# Designing a minibinder against ribonuclease H

The target is a eukaryotic ribonuclease H, an enzyme that cuts the RNA strand of RNA-DNA hybrids.

Target sequence: MAPKKSAHIYTDGACSNNGRGEGARAGIGVYWPGNSRNNISEPLSDGRQTNQRAEIIAASEGIKQARSQGYEQVTVYTDSQYVKNAAESWIPNWERSGWSKPVVNRDEFMDLRDSMEGIQVRFEKVPSADNEADPLAKEGARK

Starting sequence of the 75-residue helical binder: QYENRFDVLEGMQQSLREIFEALEGGFSPETLRRLERQHAELARAYNRLSARTREEYRSIYEQMANALSALEAAQ

Backbone model:
Amino acid sequence: MAPKKSAHIYTDGACSNNGRGEGARAGIGVYWPGNSRNNISEPLSDGRQTNQRAEIIAASEGIKQARSQGYEQVTVYTDSQYVKNAAESWIPNWERSGWSKPVVNRDEFMDLRDSMEGIQVRFEKVPSADNEADPLAKEGARK
Amino acid sequence: QYENRFDVLEGMQQSLREIFEALEGGFSPETLRRLERQHAELARAYNRLSARTREEYRSIYEQMANALSALEAAQ
């Protein structure tokens, strides 16, 4: 019997001033250990430029990527307690209520919810210093 | 009551802890009403902070707001 096809990925958001006095610039990073062709390093192209939004989008894009490649399971390593709390607690409660209560970053969280359909997803918290996606997210924010 | 930026930060951190405890262990309607009042006070205090401080505290503020939203949804 073949084991389930499983991926392990790191995701991170970054947000910083570009040093020109122009406002915040955010980016996302997705790191694939042993498969750098899949790595993502992109700017956050529209919407509010915040670290929180970038963290959600990085997670959803990595999960979509794993799902599109036929993975049955994905473990997402993140330093974002915000994303982990949302995935494990907040989204289940919002689903139960039909999303009837106000939600900050609602569209991004709904996209995250959608990305987890059809794939088993686990979130693991790692220290920021151990998040291999951090350089990709910072580079993405500069693009 | 929340008269400086450090009192606001501490208050938001404490509110977030209480909301997580309620999400995990259950809560009474009275507890939810108390947390909602606390949130309203913290939101007013947060909005009186400078724009720079609000940006610095955005992460904890959004976490507190969404955690309360999830608690209300769990009722």
């Amino acid at each position: 019997m073949a084991p389930k096809k499983s991926a392990h990925i790191y995701t991170d958001g970054a947000c910083s001033n570009n040093g020109r006095g122009e406002g915040a610039r955010a980016g996302i990073g997705v790191y694939w250990p042993g498969n750098s062709r899949n790595n993502i390093s992109e700017p956050l192209s529209d919407g509010r430029q915040t670290n929180q939004r970038a963290e959600i989008i990085a997670a959803s894009e990595g999960i979509k990527q794993a799902r599109s490649q036929g993975y049955e399971q994905v473990t997402v390593y993140t330093d974002s307690q915000y994303v982990k709390n949302a995935a494990e607690s907040w989204i289940p409660n919002w689903e139960r209520s039909g999303w009837s209560k106000p939600v900050v970053n609602r569209d991004e969280f709904m996209d995250l919810r959608d990305s987890m359909e059809g794939i088993q997803v686990r979130f693991e918290k790692v220290p920021s210093a151990d998040n291999e996606a951090d350089p990709l997210a910072k580079e993405g924010a500069r693009k | 009551q929340y008269e400086n930026r450090f009192d606001v930060l501490e208050g938001m951190q404490q509110s977030l802890r209480e909301i997580f405890e309620a999400l995990e262990g259950g809560f009474s309607p009275e507890t939810l009403r108390r947390l909602e009042r606390q949130h309203a006070e913290l939101a007013r205090a947060y909005n009186r902070l400078s724009a720079r401080t609000r940006e610095e505290y955005r992460s904890i503020y959004e976490q507190m707001a969404n955690a309360l939203s999830a608690l209300e949804a769990a009722q």

The target's site includes aromatic Y82, W90 and W94, polar Q52, N85 and N93, and loop residues R48, T50 and K101 through N105. The binder faces it mainly with helix 3.

All structures and binding effects here come from calculation, not experiment. Each variant mutates the best design so far and is compared with it.

## Helix 1 and the later turns of helix 3

What does F20Y, in helix 1, do?

Result: Predicted affinity is essentially unchanged, and F20 stays. The phenylalanine rests against target N85 and W90. Tyrosine hydrogen-bonds to both but stops packing against W90, so the gain and loss may cancel.

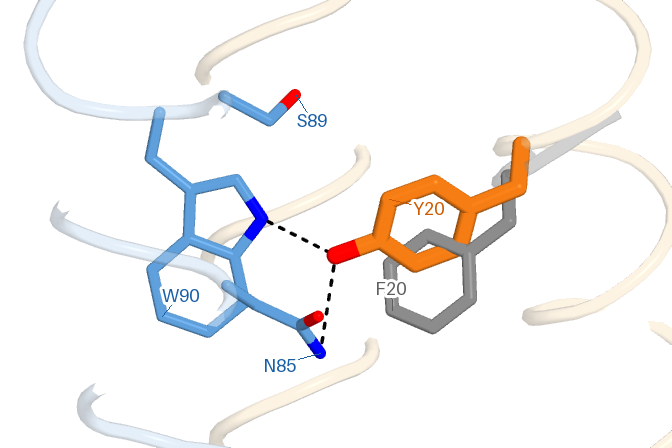
F20Y beside target N85, S89 and W90, with the old side chain gray, the new one orange and target residues blue. These views use one predicted model apiece and draw its polar contacts as dashes; the text counts only contacts that most of the models share.

How do E72N and A73E fare together in helix 3?

Result: Computed binding goes down sharply, and both are discarded. Originally E72 lies against target K101, and A73 against target N93 and W94. The variant has no reliable pose. A carboxylate may suit the tryptophan surface poorly, but neither mutation is tested alone.

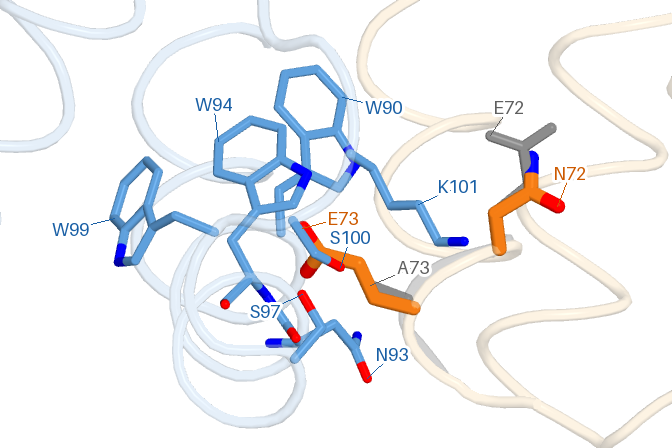
E72N and A73E overlaid on the earlier design's pose, near target N93, W94 and K101.

What if Q63, midway along helix 3, becomes methionine (Q63M)?

Result: The modelled interface improves, and M63 is carried forward. Both side chains touch target Y82 and W90, but flexible, nonpolar methionine probably suits these rings better than an amide. Elsewhere, binder S59 and A74 gain backbone hydrogen bonds with target Q52 and R96 respectively, while binder E62 loses its bond to target N105.

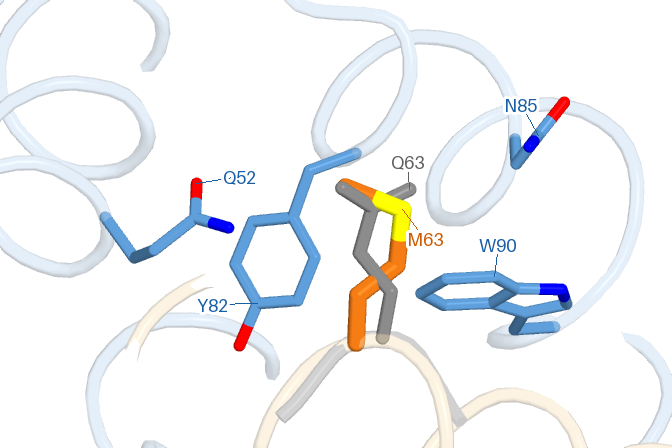
Q63M with target Y82 and W90.

What comes of pairing L16F in helix 1 with A67S in helix 3?

Result: Predicted affinity increases, and both are kept. L16 has no consistent target contact, whereas F16 grazes target N85. S67 touches target W90 more lightly than alanine does. Binder E62 gains packing and a hydrogen bond with target Y82, while binder F20 leaves W90. The helices may settle differently, but this variant cannot apportion the credit.

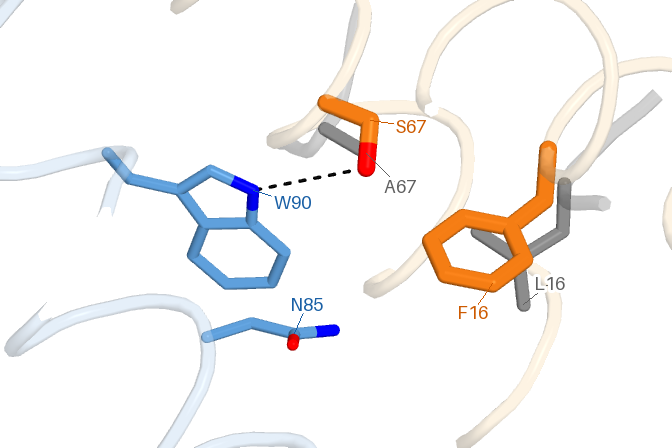
L16F and A67S near target N85 and W90.

How does the design respond to L23R in helix 1 plus A73G?

Result: The modelled interface deteriorates badly, with no trustworthy pose, so neither is kept. L23 brushes target S89 and N93, and A73 sits against target N93 and W94. Glycine removes that methyl group and can weaken a helix, while arginine brings bulk and charge. Either could be responsible.

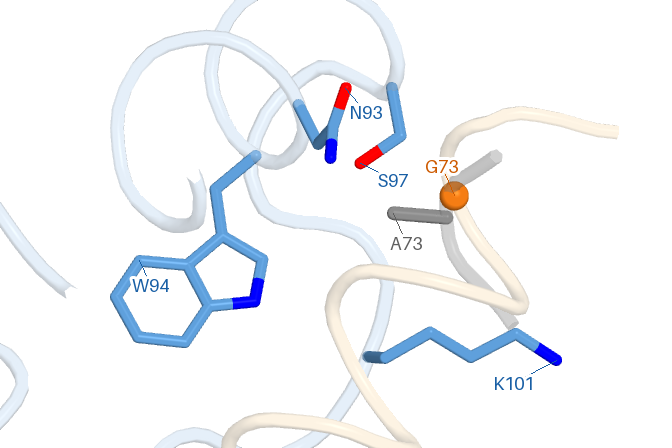
A73G near target N93, W94, S97 and K101.

## Helix 3 along the tryptophans and loops

Does shortening E72 with E72D matter?

Result: Computed binding holds about level, and E72 remains. Aspartate keeps the contact with target K101 and adds a salt bridge, while binder S59 loses a hydrogen bond to target Q52. An ion pair at the edge may be worth little in competition with water.

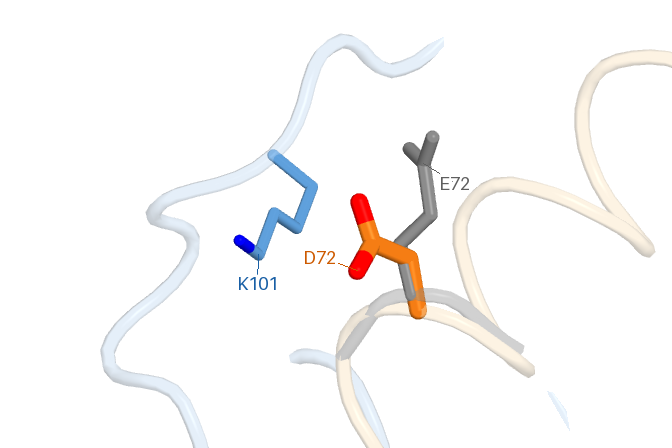
E72D beside target K101.

What happens with N66K, in the middle of helix 3?

Result: Predicted affinity decreases steeply, and N66 stays. The asparagine nestles among target W90, W94 and V104, hydrogen-bonding to target Y82 and the V104 backbone. With lysine, no dependable pose emerges. A long, charged side chain probably cannot fit this space or reproduce the amide's bonds.

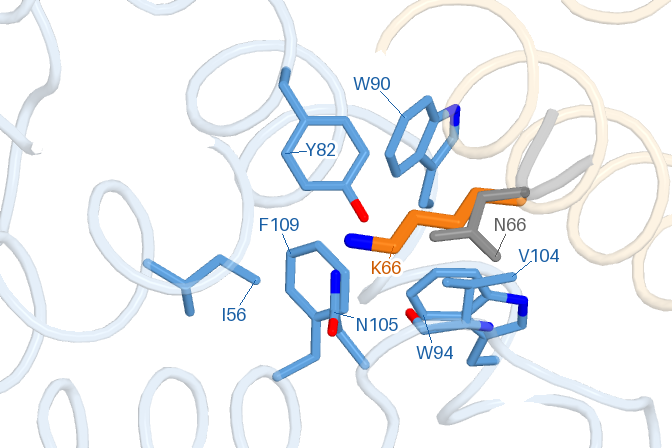
N66K overlaid on the earlier design's pose, among target Y82, W90, W94 and V104.

What is the effect of E62Y with A73M, both in helix 3?

Result: Computed binding goes down a long way, and the pair is dropped. Tyrosine retains glutamate's packing against target Q52, Y82 and V104 but loses its hydrogen bonds to Y82 and N105. M73 keeps target W94, leaves N93 and reaches S97, W99 and K101, while binder S69 stops packing against W94. The wider reach may come at the cost of a close fit.

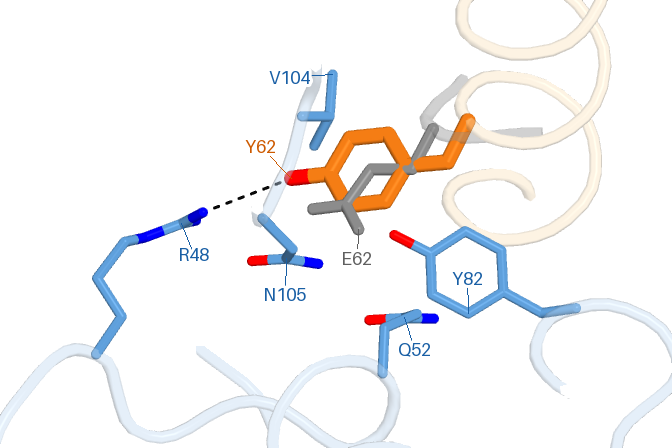
E62Y among target R48, Q52, Y82, V104 and N105.

And A74F, near the end of helix 3?

Result: Predicted affinity decreases, so A74 is retained. Alanine only skims target N93, whereas phenylalanine presses against it. A large nonpolar ring may gain little from this polar neighbour, though the contacts give no clear cause.

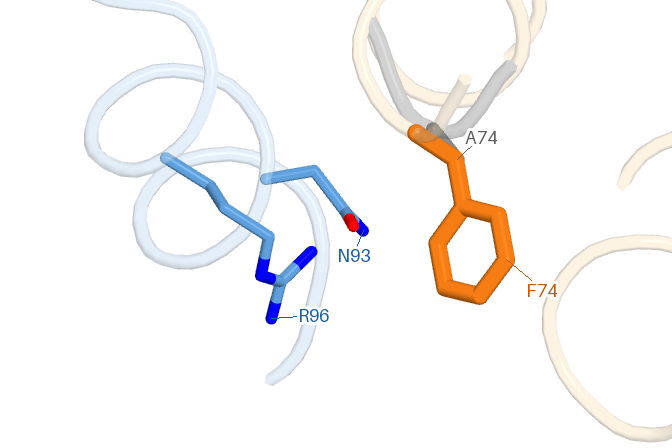
A74F near target N93 and R96.

How does E62Y fare when its partner is A73Q?

Result: The modelled interface deteriorates severely, and both are rejected. No credible pose remains to show what replaces E62's hydrogen bonds or A73's contact with target N93 and W94. Both E62Y variants also enlarge position 73, so the two effects cannot be separated.

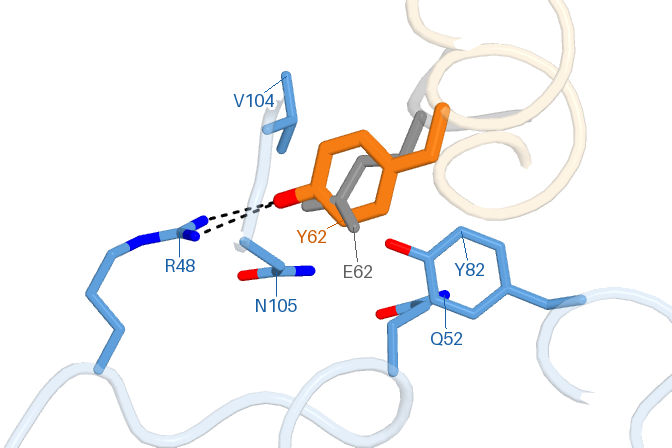
E62Y with target R48, Q52, Y82, V104 and N105.

What follows from E55D and S67G, both in helix 3?

Result: Computed binding goes up, and both join the best design so far. Neither acid at 55 makes lasting target contact, and glycine, like serine, only grazes target W90. Binder R58 gains packing against target Q52 as binder S59 loses its hydrogen bond there. That same exchange accompanies E72D and A74F, so it does not explain the gain.

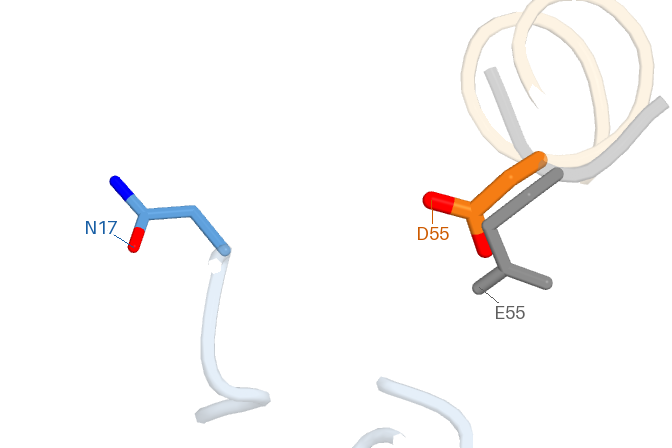
E55D near target N17.

What do R58F and E62Q do, opposite the target's R48 loop?

Result: Predicted affinity decreases greatly, and neither is adopted. R58 lies against target T50 and Q52, close to the like-charged target R48, with which binder E62 forms a salt bridge. The variant yields no convincing pose. Losing the acid may hurt, as may adding the ring.

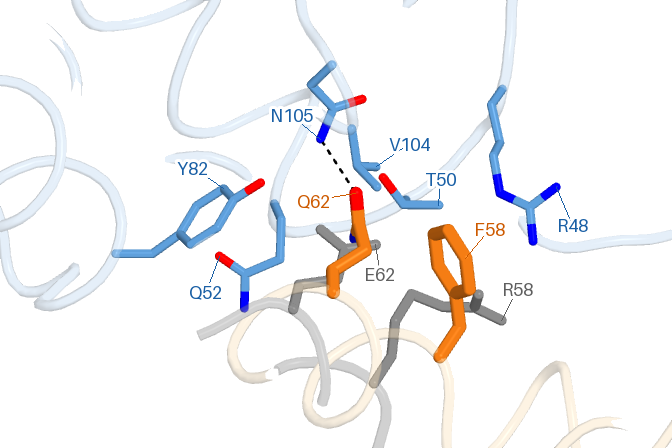
R58F and E62Q near target R48, T50, Q52 and N105.

## Around target W90

What does A70V change in helix 3?

Result: The modelled interface deteriorates substantially, and A70 stays. Alanine rests on target W90, and valine additionally touches N93 and W94. However, binder A73 loses both of those partners, and binder M63 loses target Y82. The branched side chain appears to prop the helix away from the surface.

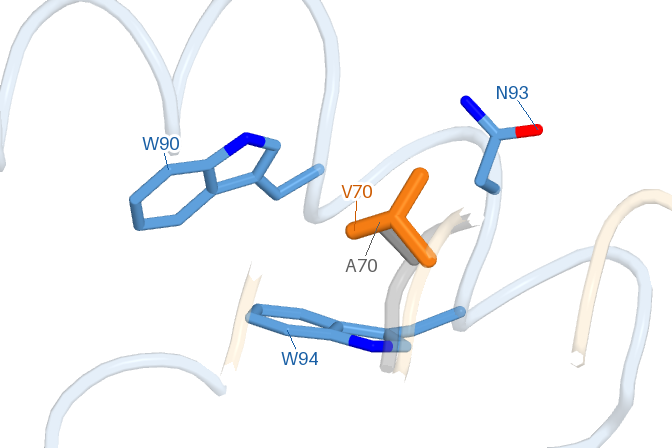
A70V against target W90, N93 and W94.

What happens when F16L restores leucine in helix 1?

Result: Computed binding goes down heavily, so F16 is kept. The ring makes only faint contact with target N85 and W90, and leucine makes none consistently. This isolates a preference for phenylalanine in the present design. Such light contacts hardly explain its size, so F16 may also support the binder's own helix packing.

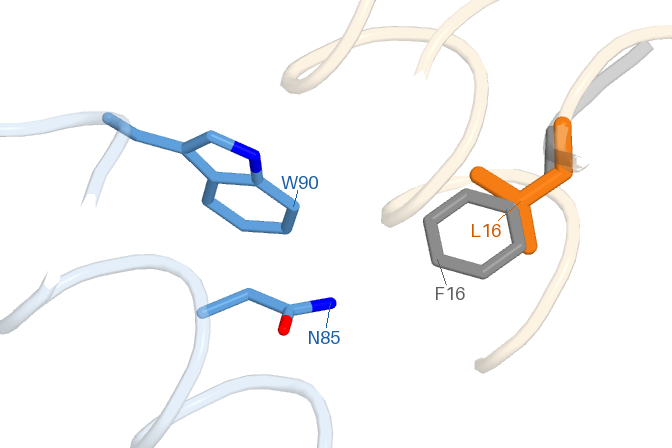
F16L near target N85 and W90.

## The rim and beyond

How do R58L and G67S work out together?

Result: Predicted affinity barely moves, and R58 and G67 remain. Leucine removes the like charge near target R48 and still touches T50, but loses Q52. Serine packs against target W90. Binder S59 gains contact with target Q52, while binder E62 loses Q52 and Y82. These shifts may offset one another.

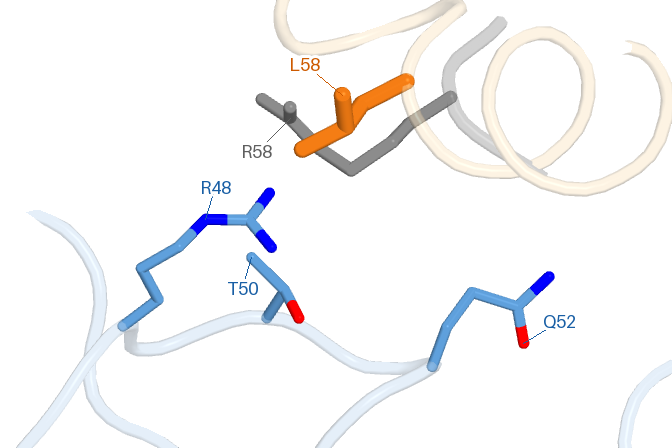
R58L near target R48, T50 and Q52.

Does N47A, in helix 2, make a difference?

Result: The modelled interface is about as good as before, and N47 stays. Neither residue has a regular target contact. The salt bridge between binder E62 and target R48 disappears, suggesting that this ion pair alone is not decisive.

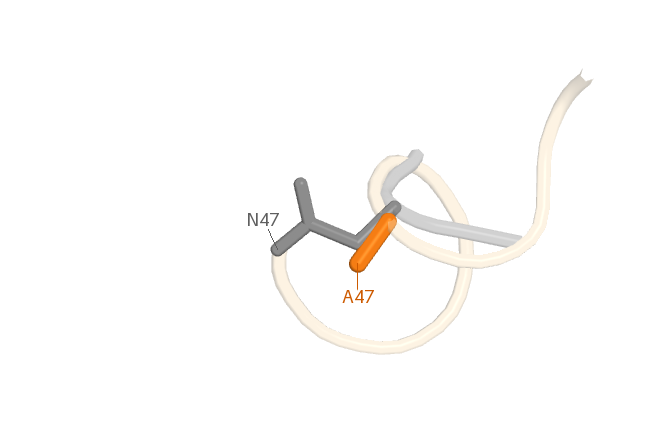
N47A, with no target residue close enough to draw.

What about S28T, in a binder loop?

Result: Computed binding is much the same, and S28 is retained. Both small hydroxyl-bearing residues lie away from the target, consistent with the lack of effect.

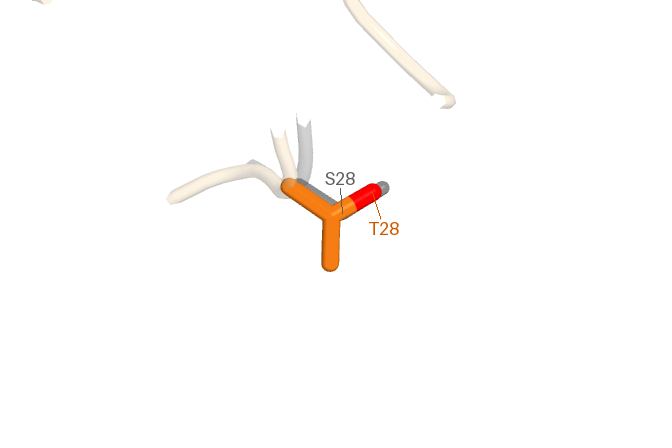
S28T, with no target residue near enough to show.

## What this target wants

The best design overall carries L16F, E55D, Q63M and A67G. Its predicted affinity is far higher than the starting design's, and its interface is modelled with confidence.

Final sequence: QYENRFDVLEGMQQSFREIFEALEGGFSPETLRRLERQHAELARAYNRLSARTRDEYRSIYEMMANGLSALEAAQ

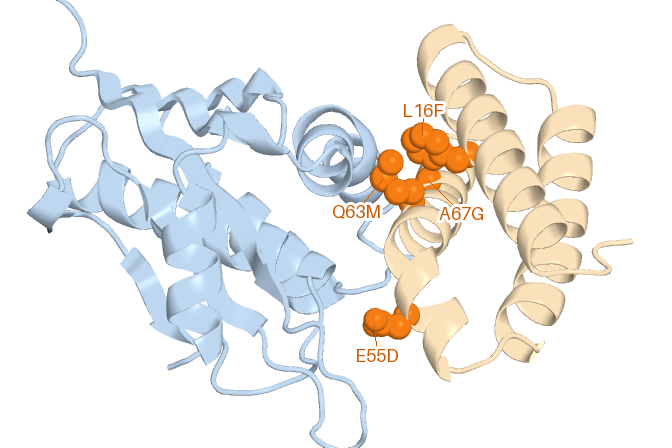
The final complex, with the target pale blue, the binder pale orange and side chains that differ from the start as orange spheres.

The predictions favor helix 3 lying close against target Y82, W90 and W94. On the binder, they favor nonpolar methionine at 63, asparagine at 66 for its hydrogen bonds, and small alanine at 70. Phenylalanine at 16 matters despite scarcely touching the target. Binder S69, never varied, hydrogen-bonds to target W94 and the P102 backbone.

Binder E62 and A73 look worth keeping, although every variant replacing them carries a second mutation. Position 67 accommodates small residues, and either acid serves at binder position 72, beside target K101. The predictions argue against lysine at 66 and extra bulk at 70 or 74: added contacts seem of little use if they disturb the close fit against the tryptophans.